Fitting an antibody to a charged site on a RidA protein

This site on a RidA family protein from an unclassified Streptomyces posed a problem of mixed chemistry. Its helices and loops placed carboxylates and arginines among hydrophobic side chains, so an antibody had to cover the nonpolar surface while accommodating charges of both signs. All structures here, and every gain, loss or unchanged result, were computed rather than measured.

Target sequence: MSGVRRISTGAPWEEAFGYSRAVELPNGLVLVAGCTSVINGEIAAGDPYEQTVNSFNVAFAALEQLGLGRDDVVRTRMYITHARDVDDVGRAHKELFDSVRPAASMIIVSGFVDPSLVVEVEVEAYREASES

Starting antibody Fv: VH: EVQLVESGGGLIQPGGSLRLSCAASGLTYDNYEDSWVRQAPGKGLEWVSVIRILGSTDYADSVKGRFTISRDNSKNTLYLQMNSLRAEDTAVYYCARKKFSIFSWGQGTLVTVSS VL: DIQMTQSPSSLSASVGDRVTITCQASQDIDRFFNWYQQKPGKAPKLLIYDATTLHTGVPSRFSGSGSGTDFTFTISSLQPEDIATYYCQQTVNGRTTFGQGTRLEIK

Structure prediction before any mutation:
Amino acid sequence: MSGVRRISTGAPWEEAFGYSRAVELPNGLVLVAGCTSVINGEIAAGDPYEQTVNSFNVAFAALEQLGLGRDDVVRTRMYITHARDVDDVGRAHKELFDSVRPAASMIIVSGFVDPSLVVEVEVEAYREASES
Amino acid sequence: EVQLVESGGGLIQPGGSLRLSCAASGLTYDNYEDSWVRQAPGKGLEWVSVIRILGSTDYADSVKGRFTISRDNSKNTLYLQMNSLRAEDTAVYYCARKKFSIFSWGQGTLVTVSS
Amino acid sequence: DIQMTQSPSSLSASVGDRVTITCQASQDIDRFFNWYQQKPGKAPKLLIYDATTLHTGVPSRFSGSGSGTDFTFTISSLQPEDIATYYCQQTVNGRTTFGQGTRLEIK
């Protein structure tokens, strides 16, 4: 059998564009699709700090369906629309991950689908092999 | 809509301390960005402090080191501990709670610092 | 910190006049920007959020425009009850700052 496990959250974009919220590979690598500040299908357009927190919480909810969490995150990518927001996005990241210290990137992009969104995040997680 | 009620204001001498409280109506699950904003008599609005969703805080330079913002989520209450008070701290102090782009404001509590 | 420069500091106008107040941010704040009305002895009242969106219950004579660094607040036809001080606010980060205010009076 394939060892690839796929997670859906029912978000409209998953069906419309044919992607999974998260994918777990047989080697224990977990890839989480880009997350933005969307709560219950509605854009929650707070400030850049709030959008970062909300976006990572969407990613964590996906990891939770796989029995994983924040402590399993090994990579983060933060895409932002404005250089002015680096410190606020970085503050949110530090508050979420200071005890975990994933490999991280912050990249300035020209924009997102909805102009009220100024942050999108990606995470990669890793499931350690069981030794039981 | 959340209602906010400040308390703890009063008359205090320079160098004294006060603790302001802001009780929010209703119990909510979500964390908020909560702020203190003050207004000296006849003057404009001046931001004082913020506590963010995940608990990080920030302060205006004029109060840094003297004021401490905190929050007790179990009581849905925001606090401002004000130490080493000065005459220029005299103001009406408002608490404000941000949900997305909208701030809800309390009615304010007056702090008067004079000898 | 992001400085908000509001103009004019005071304004006199007649009932029925169009009133315009401007606010300039010291840096690009996108649409993270609100307008408030404050009457004596009262807390600020939110009129417009996200630069252009009327808050619930606010009369349609009030409007806001702009993004980035330059923002405009307009009362299309001044009413007697609009006598107040008006403030702009940047909301792009937790260190929210306000314009100096515009005191609006009836001639």

Antibody residues are marked HC (heavy chain) or LC (light chain), and unmarked residues belong to the target. Numbering is sequential along each chain. A script chose the changes, and each candidate was built from and compared with the working design, the best one up to that point.

Candidate 1. LC D28I/T91N/V92L changed CDR-L1 and CDR-L3. LC D28 had formed a salt bridge and a backbone hydrogen bond with R84, LC T91 had grazed D47, and LC V92 had rested against P48 and R84. Predicted affinity decreased. The CDR-L3 replacements made similar contacts, but LC I28 only brushed R84. Losing that charge pair may have hurt, even though LC D30 picked up a salt bridge to R84 and a hydrogen bond to H82.

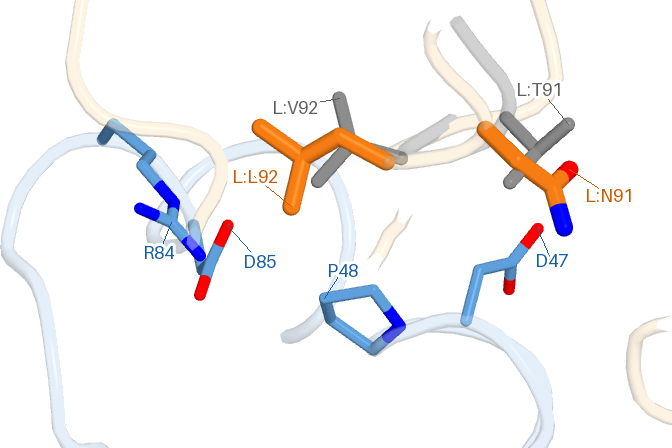
LC V92L and LC T91N near D47, P48, R84 and D85, with old side chains in gray, new ones in orange and target residues in blue. Only one of the repeated predictions is pictured each time, with dashes for its possible hydrogen bonds; the description keeps to bonds found in a majority of the models.

Candidate 2. HC G55T came with LC I29V/F32Y. HC G55 had no lasting target contact and LC I29 skimmed R84, while LC F32 lay against D47, P48 and V118. The result was a large predicted loss, with no reliable bound structure. An added hydroxyl or the loss of a flexible glycine could have been responsible, but the changes could not be separated.

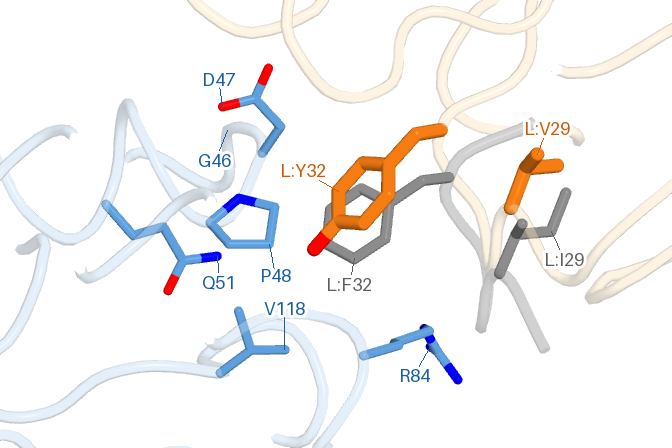
LC F32Y and LC I29V near D47, P48, R84 and V118.

Candidate 3. HC I53F enlarged a CDR-H2 side chain that sat against E50. This candidate was predicted to bind much worse and could not be placed confidently on the target. Perhaps a rigid ring needed more room than the helix surface allowed.

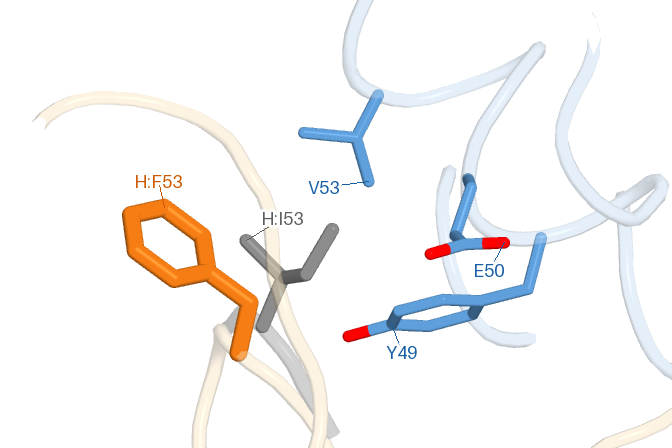
HC I53F beside Y49, E50 and V53.

Candidate 4. HC R52Y replaced a CDR-H2 arginine that contacted Y49 and R91, its positive charge close to that of R91. Predicted affinity increased, and this became the working design. The tyrosine kept both contacts, HC E33 and HC I53 now leaned on Y49, and HC I53 added a backbone hydrogen bond to it. An aromatic face probably suited the neighbouring ring and arginine, with the further benefit of removing repulsion.

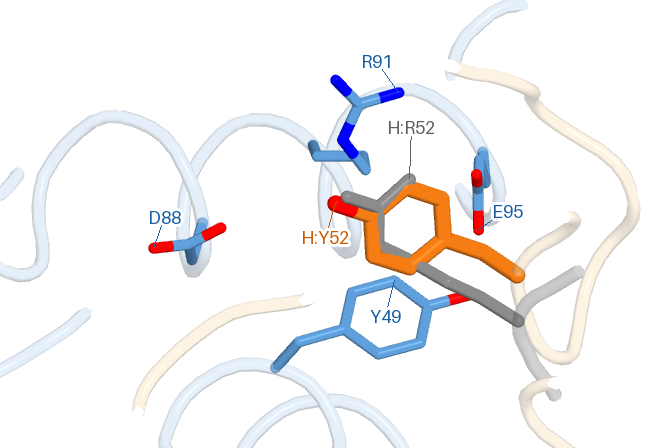
HC R52Y among Y49, D88, R91 and E95.

Candidate 5. HC L54F/S101I was combined with LC R31N. HC L54 had packed against E95 and L96 and made a backbone hydrogen bond with Y49. HC S101 had grazed A45, and LC R31 had rested on S116. Predicted affinity fell sharply, and no dependable complex emerged. Crowding at HC 54 was one possibility, though either other change could have contributed.

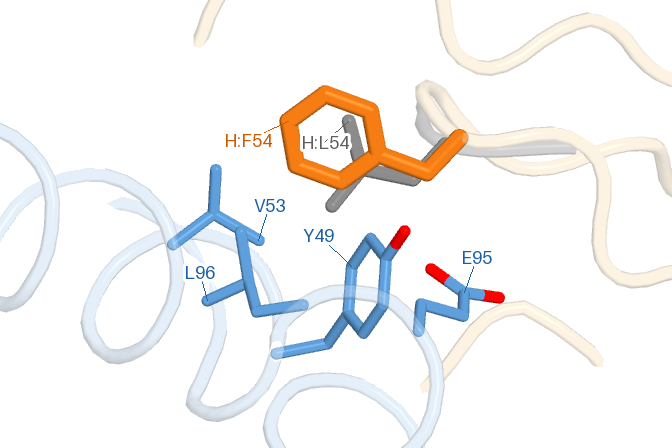
HC L54F, laid onto the earlier design's pose, near Y49, V53, E95 and L96.

Candidate 6. HC F100Q altered CDR-H3, where the phenylalanine covered I39, A44 and G46 and made a backbone hydrogen bond with E50. It brought a predicted gain and was carried forward. The glutamine kept that bond and lay along A44, A45 and G46, giving up I39. A flexible polar side chain may have suited this loop, where small residues leave the backbone accessible, although no new hydrogen bond explained the gain.

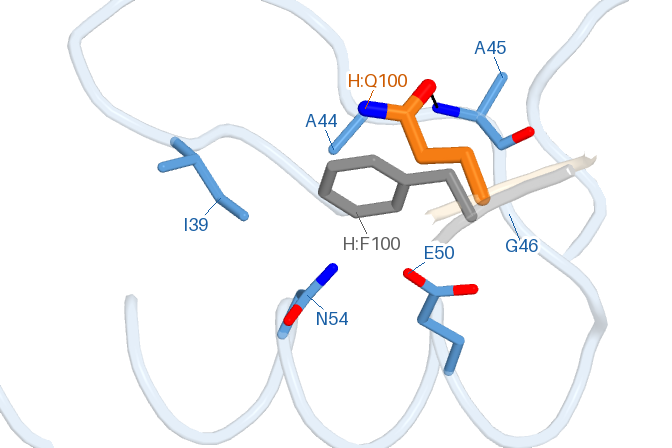
HC F100Q near I39, A44, A45, G46 and E50.

Candidate 7. HC L54T shortened the leucine that contacted V53, E95 and L96 and bonded to Y49 through the backbone. A large predicted loss followed. The threonine hydrogen-bonded to Y49 and E95 and still touched V53, and HC K98 gained a salt bridge to E50. However, the packing on E95 and L96 disappeared, as did the contacts of HC E33 and HC I53 with Y49. The new polar bonds apparently could not replace a well-fitted hydrophobic side chain.

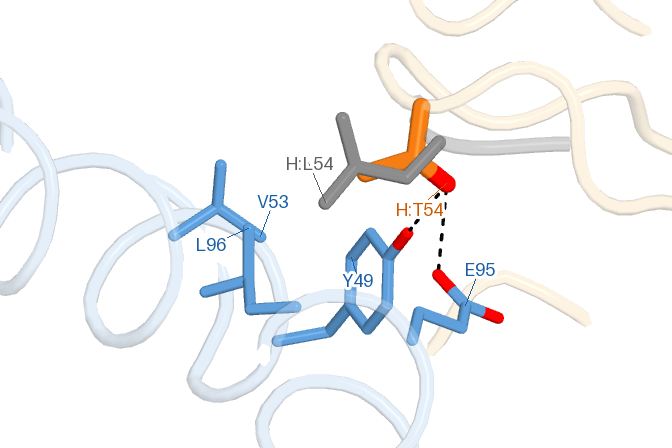
HC L54T near Y49, V53, E95 and L96.

Candidate 8. LC F32P exchanged the CDR-L1 ring lying on D47, P48 and V118 for proline. The antibody was predicted to bind far worse, and its position on the target became uncertain. Proline offers much less surface and restricts the backbone, so both the packing and the loop shape may have suffered.

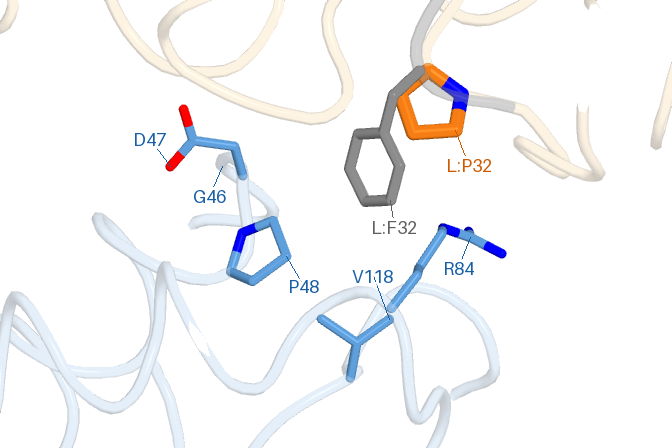
LC F32P near D47, P48 and V118.

Candidate 9. HC E33Y was joined by LC D30S/T96I. HC E33, in CDR-H1, touched Y49 but held its negative charge near D47 and E50. LC D30 lightly brushed H82, R84 and V118, and LC T96 made no persistent contact. Together they gave a predicted gain, and all three entered the working design. HC Y33 hydrogen-bonded to D47 and packed against D47, Y49 and E50, LC S30 hydrogen-bonded to R84, and LC I96 stayed off the target. HC K98 formed a salt bridge with E50, while a few contacts to A45, E95 and S116 lapsed. Relieving repulsion at the acidic pair was a plausible contribution, but this candidate could not assign credit.

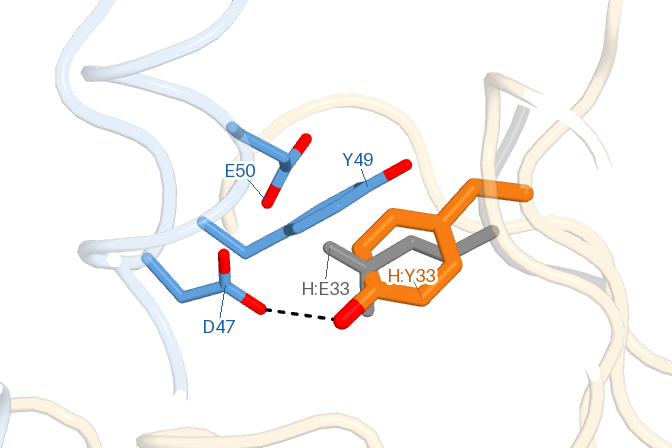
HC E33Y beside D47, Y49 and E50.

Candidate 10. HC Y52Q put an amide in place of the ring contacting Y49 and R91. Predicted affinity dropped steeply, leaving no trustworthy bound structure. Glutamine is uncharged too, so removing the original arginine's charge was probably not enough. The ring itself seemed to matter.

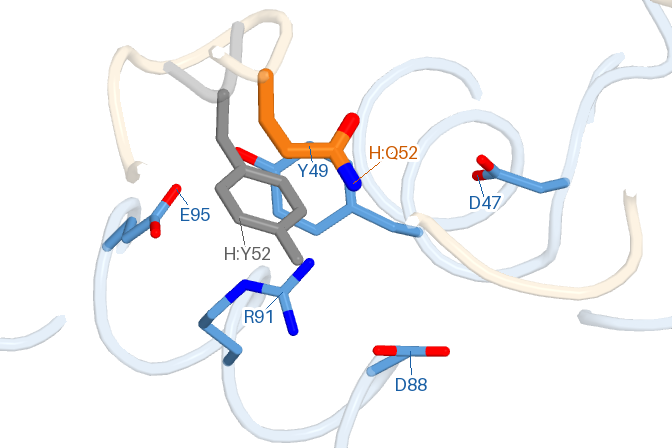
HC Y52Q near Y49, D88, R91 and E95.

Candidate 11. HC Y33L/S56D came with LC D28E. HC Y33 had bonded to D47 and covered D47, Y49 and E50. HC S56 had hydrogen-bonded to R91 and E95, and LC D28 had paired with R84. The combination produced a large predicted loss. HC L33 retained Y49 and E50 but lost D47. HC D56 gained a salt bridge to R91 while bringing negative charge close to E95, and LC E28 preserved the bonds to R84. The heavy-chain changes looked the likelier causes, though neither was isolated.

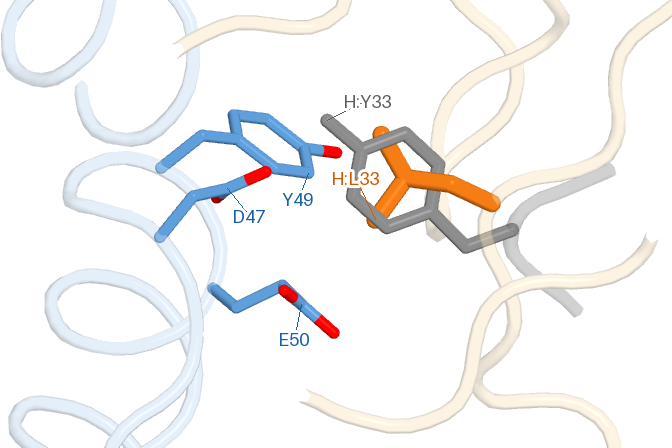
HC Y33L beside D47, Y49 and E50.

Candidate 12. LC I29Y introduced a ring at a CDR-L1 position that only skimmed R84. This candidate was predicted to bind worse. The tyrosine made no better contact, and HC L54 slipped off V53. The local contacts did not explain the loss, though extra bulk may have disturbed the loop.

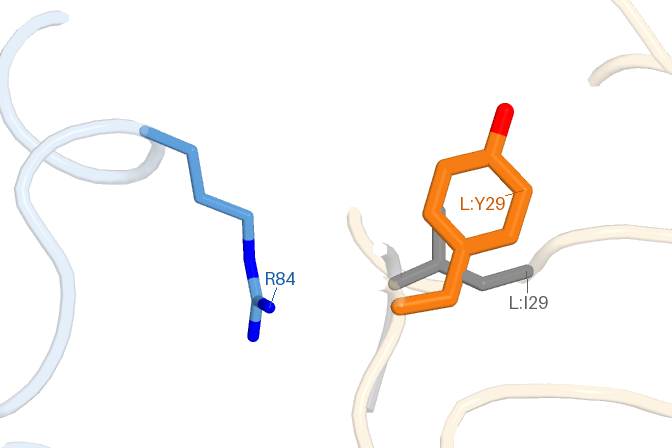
LC I29Y near R84.

Candidate 13. HC Q100N was combined with LC I29V/N93S. HC Q100 had lain on A44 and G46, with a backbone hydrogen bond to E50. LC I29 had grazed R84, and LC N93 had grazed D47 and D88. Predicted affinity was essentially unchanged, so the working design stayed. HC N100 lost A44 but kept G46 and the E50 bond, while the light-chain positions remained peripheral. These smaller side chains appeared tolerable, at least together.

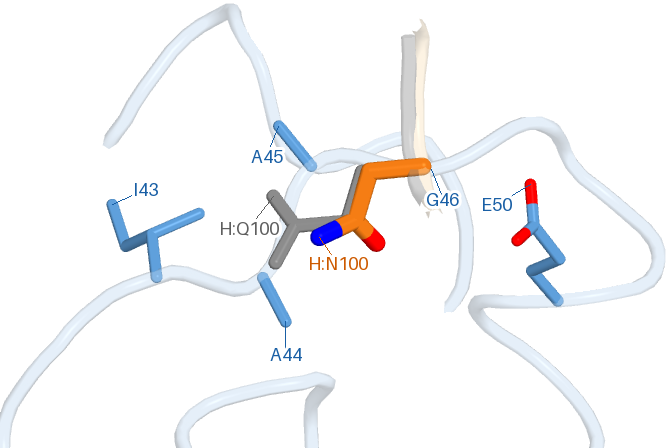
HC Q100N near A44, A45, G46 and E50.

Candidate 14. HC Y52F removed the hydroxyl from the ring resting on Y49 and R91. The predicted effect was neutral, and the tyrosine was retained. Phenylalanine made the same contacts, although HC L54 again lost V53. Set beside the arginine and glutamine versions, this suggested that the aromatic ring mattered and the hydroxyl added little.

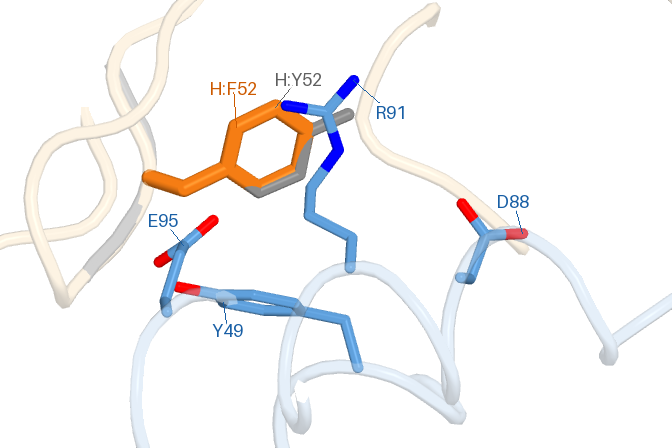
HC Y52F near Y49, D88, R91 and E95.

Candidate 15. HC Y33D substituted aspartate for the tyrosine that bonded to D47 and packed on D47, Y49 and E50. Predicted affinity decreased. The aspartate lost those contacts and put negative charge back beside the acidic pair. CDR-H2 also lost the HC I53 hydrogen bond to Y49 and the bonds from HC S56 and HC D58 to R91. This single change supported a preference for tyrosine over an acid here, probably through both packing and charge.

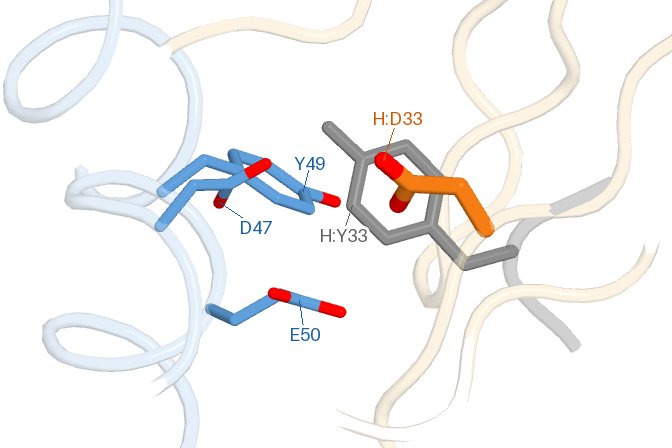
HC Y33D beside D47, Y49 and E50.

The best design overall was candidate 9, carrying HC E33Y/R52Y/F100Q and LC D30S/T96I. It was predicted to bind far better than the starting antibody, with a confidently modelled interface.

Final design: VH: EVQLVESGGGLIQPGGSLRLSCAASGLTYDNYYDSWVRQAPGKGLEWVSVIYILGSTDYADSVKGRFTISRDNSKNTLYLQMNSLRAEDTAVYYCARKKQSIFSWGQGTLVTVSS VL: DIQMTQSPSSLSASVGDRVTITCQASQDISRFFNWYQQKPGKAPKLLIYDATTLHTGVPSRFSGSGSGTDFTFTISSLQPEDIATYYCQQTVNGRITFGQGTRLEIK

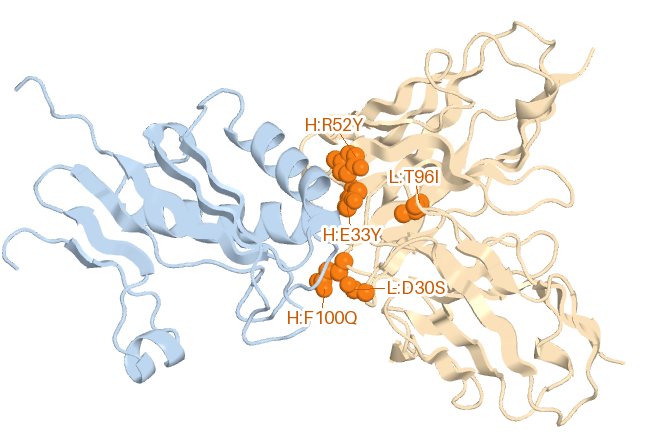
The final complex, with the target in pale blue, the antibody in pale orange and side chains that differ from the start as orange spheres.

For this target, the predictions favored a heavy chain fitted closely around Y49. That meant tyrosine or phenylalanine at HC 52 against Y49 and R91, isoleucine at HC 53, and leucine at HC 54 reaching V53, E95 and L96. At the acidic D47 and E50, they favored tyrosine at HC 33, with HC K98 supplying positive charge. HC 100 did better with glutamine than with phenylalanine, and asparagine appeared acceptable.

On the light chain, the predictions favored keeping phenylalanine at LC 32 over P48 and V118. The modelled interface also paired an acid at LC 28 with R84 and HC D58 with R91, and used serines at HC 56 and LC 30 for hydrogen bonds, though none of these was tested alone. The predictions argued against an acid at HC 33, arginine or glutamine at HC 52, added rings at HC 53 or LC 29, proline at LC 32, and trading the hydrophobic reach of HC L54 for a short polar side chain.